User: A tryptophan sits on a helix at the binding site of this target, a response regulator transcription factor from a Nitrososphaerota archaeon. What suits a nanobody to that surface?

Target: MALDKPRVMIVLEDNDAITNLAGLLWLKSYEVYKASTAEECLSKISELGNRKIHVVIVSQQIALDGRAMLIVNLKRTNGETKILVVADEDTDKTKILDYGADEFTLKPISPENVADKLFMLLTREVVSDNR

Starting nanobody: QVQLQESGGGLVQTGGSLRLSCKASGRISDNARMAWSRQAPGKQREFVASILWSSGSAYYSGSVKGRFTVSRDNAKETVYLQMNDLKPEDSAVYYCAALVALDSDVKVDFEVYWGRGTQVTVSS

Backbone model:
Amino acid sequence: MALDKPRVMIVLEDNDAITNLAGLLWLKSYEVYKASTAEECLSKISELGNRKIHVVIVSQQIALDGRAMLIVNLKRTNGETKILVVADEDTDKTKILDYGADEFTLKPISPENVADKLFMLLTREVVSDNR
Amino acid sequence: QVQLQESGGGLVQTGGSLRLSCKASGRISDNARMAWSRQAPGKQREFVASILWSSGSAYYSGSVKGRFTVSRDNAKETVYLQMNDLKPEDSAVYYCAALVALDSDVKVDFEVYWGRGTQVTVSS
Repeated sequence: MALDKPRVMIVLEDNDAITNLAGLLWLKSYEVYKASTAEECLSKISELGNRKIHVVIVSQQIALDGRAMLIVNLKRTNGETKILVVADEDTDKTKILDYGADEFTLKPISPENVADKLFMLLTREVVSDNR
Repeated sequence: QVQLQESGGGLVQTGGSLRLSCKASGRISDNARMAWSRQAPGKQREFVASILWSSGSAYYSGSVKGRFTVSRDNAKETVYLQMNDLKPEDSAVYYCAALVALDSDVKVDFEVYWGRGTQVTVSS
């Protein structure tokens, strides 16, 4: 029996950026969902019911808005969902990880780097709390 | 509606090179992603390389990076895959694809046009 495709949600402000990243992930056998705000992301995850999203890929601005409400809500209600933040190049990555994100990648978005991070998040146990 | 035709496959020895071509029957949309995938017997189809039609930005799987180069010629509506330093594990049917995003409100999906494939066999 073949395993179901991993399900990822791309949460970025720019729909063209979403479509470009999604195309590569689709070619790599991901099932891809989209949202452009934290509220839309949470709403769509709720509507999916028992079809869990395995990884949320989210821009730093959306991830950290409202005292990181998206990260906090995802970890509280969908605790096994991994969170990959697309971070600004000059950001303090420890702050992102401290809110509960599982990993980050730096802008500008590299679809290859995102795919590598997704593979890591889906195939390994969470590294200890220094990450 | 685009039809894709691959050519350039064949038999080559380990360490050799081949160049695959994929010609479209019509105009490729400026926002399309063109891709190469491959399928070996008993395995699932896997991503090899892709190129954004408009910009020429290329992306590669880890297994082929540094050995394969994807390129396109917009005037000829053609995509190429230059394969160097070929290994027996590169043996597969290679498929060209064109991906055009569908307008969807939840799931991101694509209309996909596949070619018929071309066999590449790398001998020891």

Advisor: All structures and binding outcomes here are computed, not measured. Numbering is sequential along each chain, not by an antibody scheme. Swaps alter the nanobody, and the residues they touch are the target's. Each variant is built on and compared with the reference, the best design so far.

User: Phe110 in CDR3 rests against Ala22, Gly23 and that tryptophan, Trp26. Does p.Phe110Arg compromise recognition?

Advisor: Yes, severely, in the prediction. No reliable pose emerges, probably because a charged chain cannot replace a flat ring on this nonpolar patch.

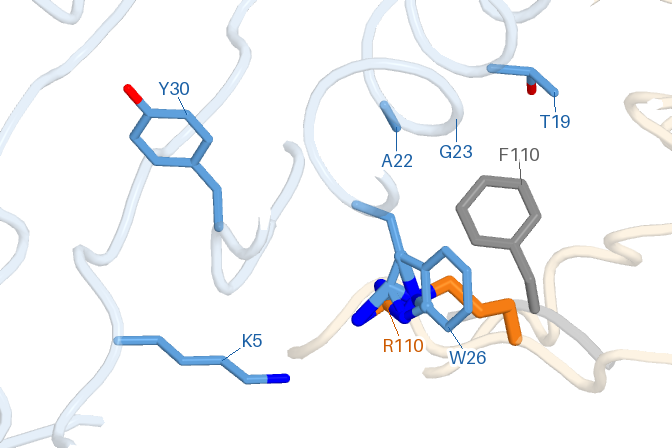
p.Phe110Arg near Ala22, Gly23 and Trp26, with the old side chain gray, the new orange and target residues blue. Dashes in these pictures mark polar contacts in a single prediction; a bond that most other predictions lack is treated as absent in the text.

User: In CDR2, Ser50 grazes Leu24 and Leu27 and Tyr59 touches Pro111; CDR3's Leu99 meets Trp26 and Leu27. Where does a variant with p.Ser50Gly, p.Tyr59Val and p.Leu99Ile stand?

Advisor: Far behind the reference, as modelled. Its placement is uncertain, and no single swap can be blamed.

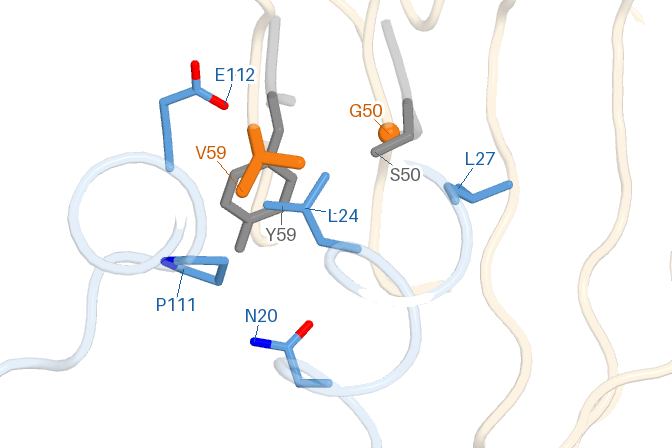
p.Ser50Gly and p.Tyr59Val near Asn20, Leu24, Leu27 and Pro111.

User: CDR3's Val112 leans on Trp26. Is binding worse or better with p.Val112Ala?

Advisor: Neither; predicted binding is about unchanged, so valine stays. Alanine still reaches Trp26, suggesting bulk is unnecessary, though the nanobody's Tyr60 and Val108 each lose a contact.

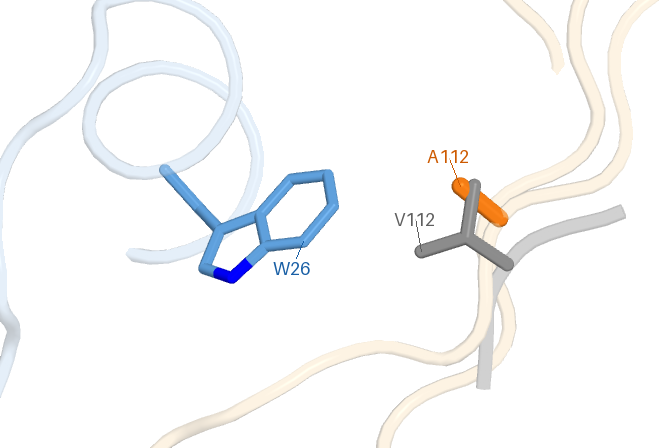
p.Val112Ala beside Trp26.

User: Does p.Val112Asp, at that same Trp26 contact, leave binding intact?

Advisor: Yes, and predicted binding improves, making this the reference. Aspartate also lies against Trp26, so contacts don't explain the gain.

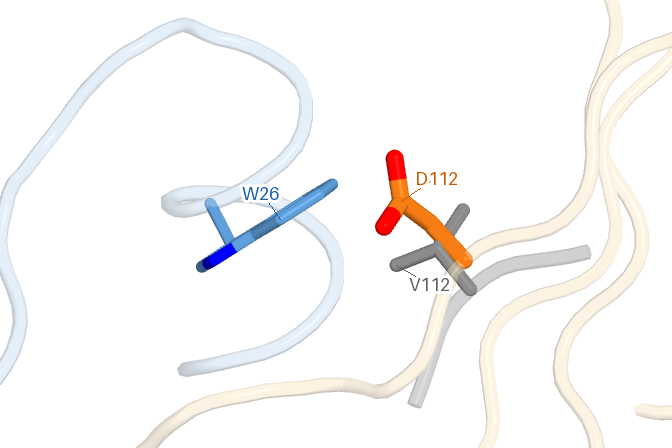
p.Val112Asp beside Trp26.

User: CDR1's Arg33 touches Gly23 and hydrogen-bonds to Asn20's side chain and backbone. Does binding survive p.Arg33Gln?

Advisor: Yes, it is predicted to improve, and the swap is kept. Glutamine retains the bond to Asn20's backbone, and the pose shifts. The nanobody's Ala35 and Phe47 leave Leu27, and Tyr60 releases the target's Glu112. In exchange, Ser50 bonds to Asn20, while Leu52 and Ser55 reach Asp16. The shorter side chain may let CDR2 settle against the helix.

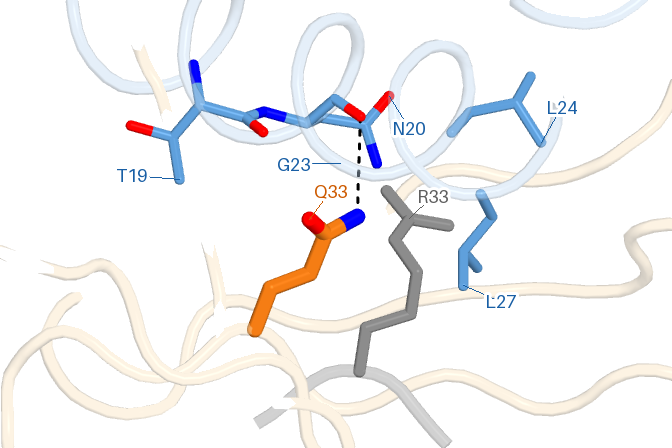
p.Arg33Gln near Asn20, Gly23 and Leu24.

User: CDR3's Lys107 lies along Glu31 and Tyr33. Does p.Lys107Arg compromise recognition?

Advisor: No, modelled recognition is essentially unaffected, and lysine stays. Arginine, similarly long and positive, makes the same contacts.

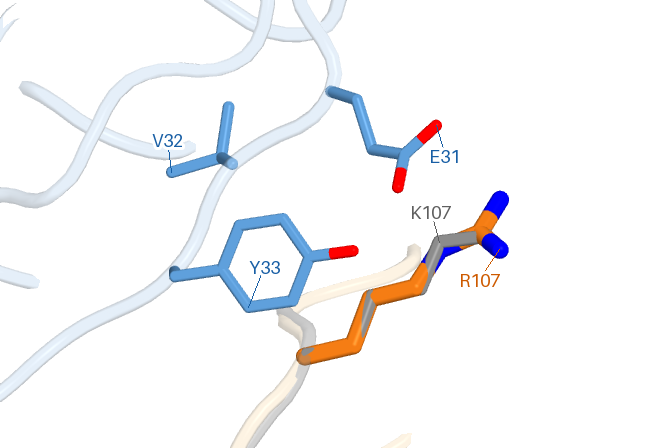
p.Lys107Arg beside Glu31 and Tyr33.

User: Ser55 hydrogen-bonds to Asp16, and Asp105's backbone to Lys44. Val108 pairs backbones with Val32 and touches Tyr33 and Lys34. Where do p.Ser55Asn, p.Asp105Asn and p.Val108Thr together stand?

Advisor: Far behind, by prediction. All those bonds vanish, as does Ser57's to Asp16, and threonine only brushes Tyr33. Both loops seem to loosen, but the swaps' contributions are entangled.

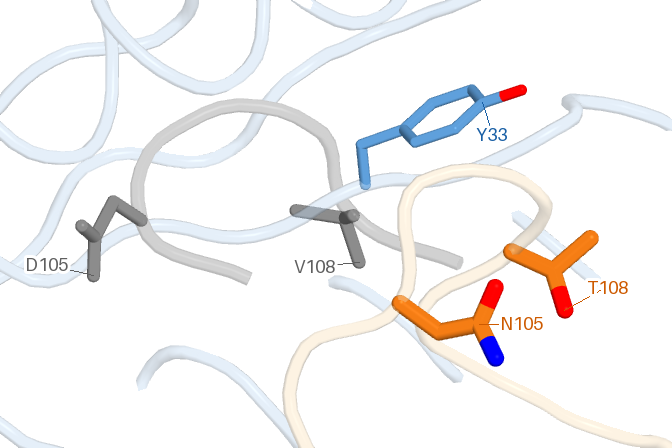
p.Val108Thr and p.Asp105Asn near Tyr33, with the old binder overlaid on the new pose.

User: Back at Lys107, against Glu31 and Tyr33, is binding worse or better with p.Lys107Ile?

Advisor: Worse, as computed. Isoleucine keeps Glu31 but loses Tyr33, and may suit an acidic neighbour less than a long, positive chain does.

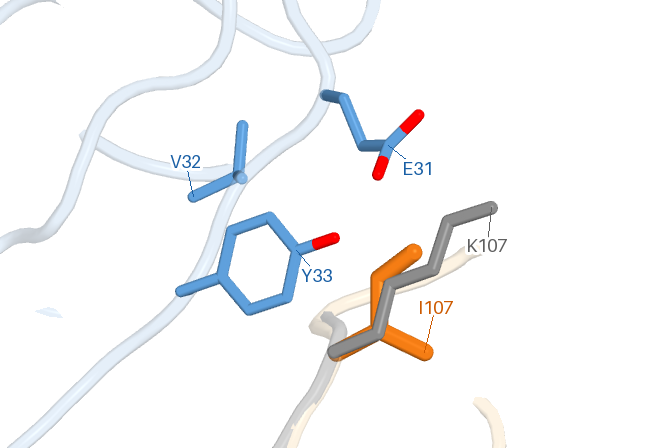
p.Lys107Ile beside Glu31 and Tyr33.

User: Leu52 touches Asp16 and Thr19, Ser57 bonds to Asp16, and Lys107 meets Glu31 and Tyr33. Do p.Leu52Val, p.Ser57Phe and p.Lys107Leu leave binding intact?

Advisor: No, they greatly impair predicted binding. Leucine keeps both of lysine's contacts and Gln33 gains a bond to Thr19's backbone, but both altered CDR2 residues disengage. That suggests trouble around Asp16, without isolating a swap.

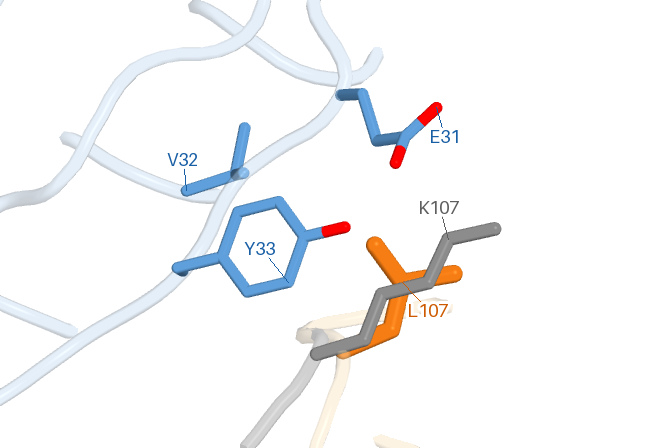
p.Lys107Leu beside Glu31 and Tyr33.

User: Ser55 supplies a hydrogen bond to Asp16. Does binding survive p.Ser55Asn alone?

Advisor: It is predicted to weaken. Asparagine still makes the bond, so contacts offer no explanation; serine's smaller size may matter.

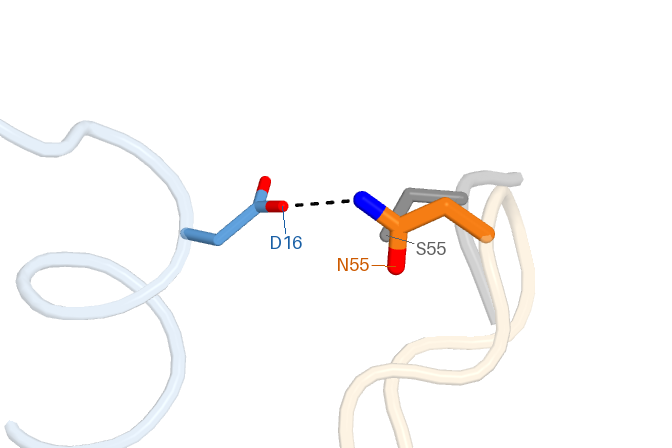
p.Ser55Asn beside Asp16.

User: Asp112 sits against Trp26. Does p.Asp112Lys compromise recognition?

Advisor: Yes, heavily, in the model. Lysine touches Trp26 and Leu27, while the framework's Trp114 loses Leu27. Either its length or its reversed charge could be responsible.

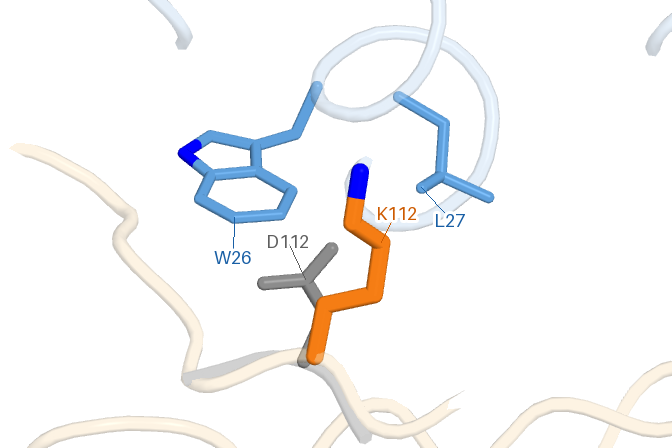
p.Asp112Lys near Trp26 and Leu27.

User: Where does p.Asp112Ile, at that Trp26 contact, stand?

Advisor: Behind the reference, computationally. Isoleucine touches Trp26, but Trp114 again loses Leu27. Every residue tried here reaches Trp26, so aspartate's advantage probably lies elsewhere, perhaps in its compactness and charge.

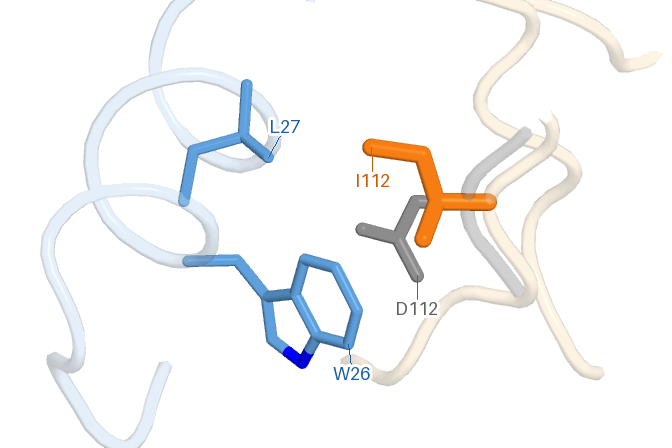
p.Asp112Ile near Trp26 and Leu27.

User: CDR1's Ser29 has no lasting contact, Ser57 bonds to Asp16, and Val106 touches Tyr33. Is binding worse or better with p.Ser29Pro, p.Ser57Arg and p.Val106Gln?

Advisor: Better, by prediction, and all three enter the reference. Arginine forms salt bridges with Asp14 and Asp16, proline makes no steady contact, and glutamine skims Tyr33, Lys34 and Lys44. Charge pairing is a plausible cause, though no variant isolates it.

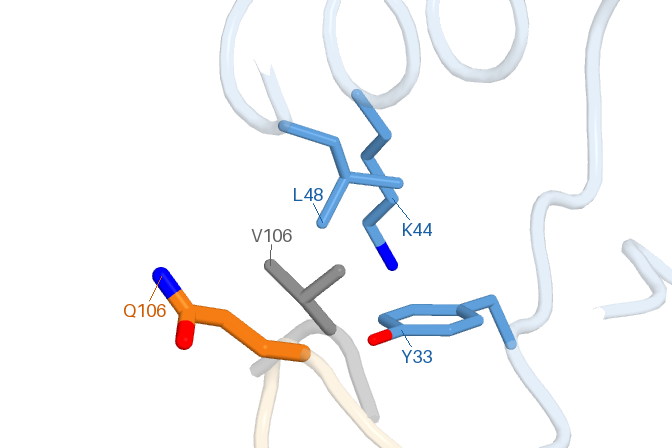
p.Val106Gln near Tyr33, Lys44 and Leu48.

User: Ser104 grazes Lys34, Asp105's backbone bonds to Lys44, and Val108 lies along Val32, Tyr33 and Lys34. Do p.Ser104Ala, p.Asp105Ile and p.Val108Trp leave binding intact?

Advisor: No, they impair modelled binding. Tryptophan keeps the backbone pairing and trades Tyr33 for Ile18, Thr19 and Ala22, and Lys107 gains a salt bridge to Glu31. But positions 104 and 105 detach, and Arg57 loses its bridge to Asp16, apparently outweighing those gains.

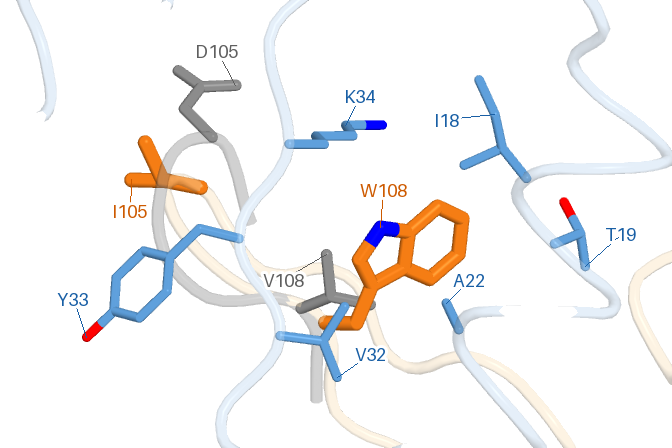
p.Val108Trp and p.Asp105Ile near Ile18, Ala22, Val32 and Lys34.

User: Tyr59 now rests on Asn20. Does binding survive p.Tyr59Leu?

Advisor: Yes, about intact in the prediction; tyrosine stays. Leucine touches Asn20 and Pro111, so the ring seems dispensable. The nanobody's Gln33, Phe47 and Leu99 gain contacts, while Asp105 releases Lys44.

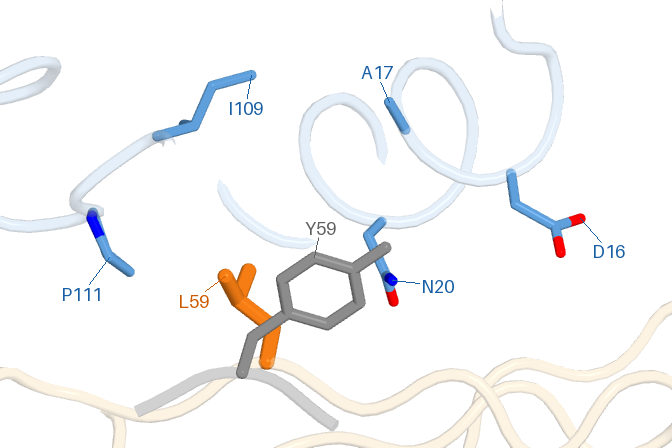
p.Tyr59Leu near Asn20 and Pro111.

User: CDR2's Ala58 makes no steady contact. Does p.Ala58Thr compromise recognition?

Advisor: No, predicted recognition is about the same, and alanine stays. Threonine likewise remains clear of the target.

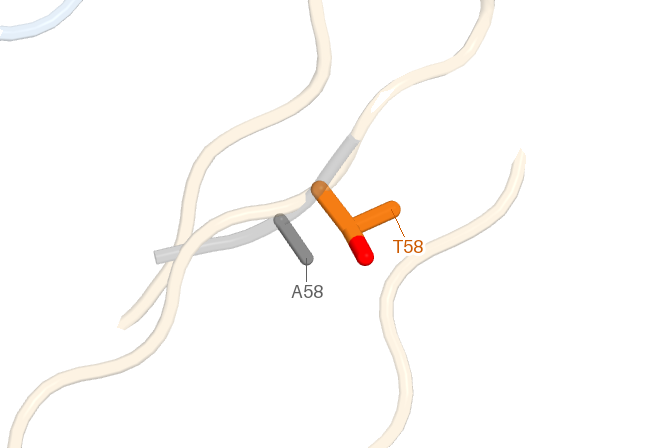
p.Ala58Thr, with no target residue close enough to draw.

User: Ser55 still bonds to Asp16. Where does p.Ser55Leu stand?

Advisor: Far behind, as modelled. Leucine cannot make that bond, and neighbours let go too: Ser50 of Asn20, Leu52 of Asp16 and Arg57 of Asp14. Tyr59 gains Pro111 and Gln106 pairs backbones with Lys34, without compensating. Together with asparagine's result, this suggests the position needs something small and polar.

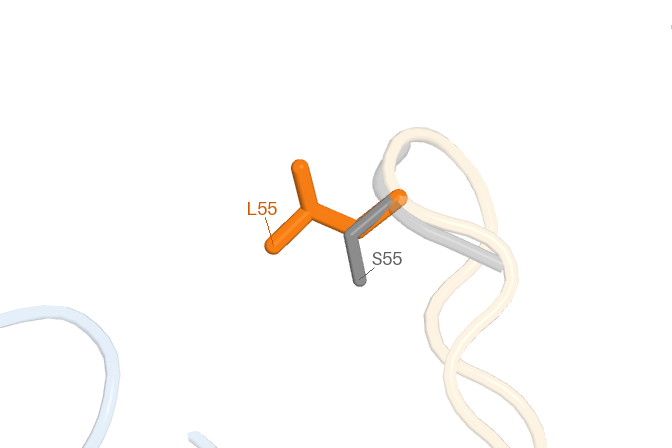
p.Ser55Leu, with the old binder overlaid on the new pose and no target residue close enough to draw.

User: Gln106 skims Tyr33, Lys34 and Lys44, Lys107 meets Glu31 and Tyr33, and Val108 follows Val32 through Lys34. Is binding worse or better with p.Gln106Tyr, p.Lys107Arg and p.Val108Phe?

Advisor: Worse, in the prediction. Tyrosine contacts Tyr33, Lys44 and Leu48, arginine forms a salt bridge with Glu31, and phenylalanine reaches Ile18 and Ala22. However, position 108 leaves Tyr33, and the nanobody's Asp109 loses its hydrogen bond to Trp26. The added rings may distort CDR3, though neither is tested alone.

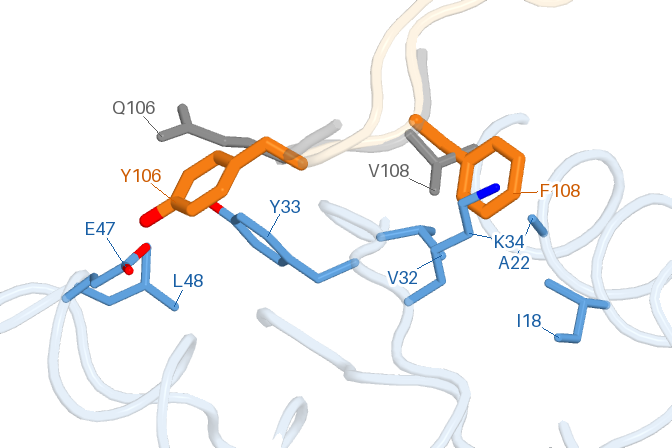
p.Val108Phe and p.Gln106Tyr near Ile18, Ala22, Tyr33 and Leu48.

User: Which design is best overall?

Advisor: The one carrying p.Ser29Pro, p.Arg33Gln, p.Ser57Arg, p.Val106Gln and p.Val112Asp. It is predicted to bind far better than the start, with a confidently modelled interface.

Final nanobody: QVQLQESGGGLVQTGGSLRLSCKASGRIPDNAQMAWSRQAPGKQREFVASILWSSGRAYYSGSVKGRFTVSRDNAKETVYLQMNDLKPEDSAVYYCAALVALDSDQKVDFEDYWGRGTQVTVSS

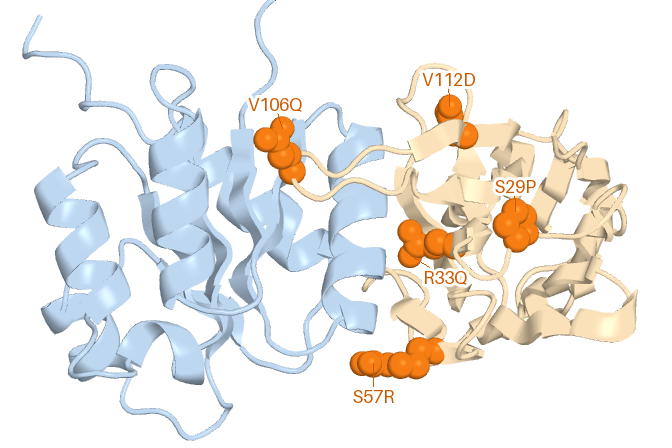
The final complex, with the target pale blue, the binder pale orange and side chains that differ from the start as orange spheres.

User: What does this target want from a binder?

Advisor: Around the target's Trp26, the predictions favor the ring of Phe110, a hydrogen bond from Asp109 and an aspartate at 112, with Leu99 and Trp114 covering Leu27. Along the target's strand, they favor Val108 pairing backbones with Val32, and lysine or arginine at 107 beside Glu31. Gln33 and Ser50 bond to Asn20, while the acidic Asp14 and Asp16 patch suits a small Ser55 and, probably, a positive Arg57. Positions 58 and 59 tolerate the swaps tried singly.

The predictions disfavor arginine at 110, lysine or isoleucine at 112, isoleucine at 107 and larger residues at 55. Aromatics at 108 also warrant caution: they reach more of the target, yet appear only in combinations predicted to bind less well.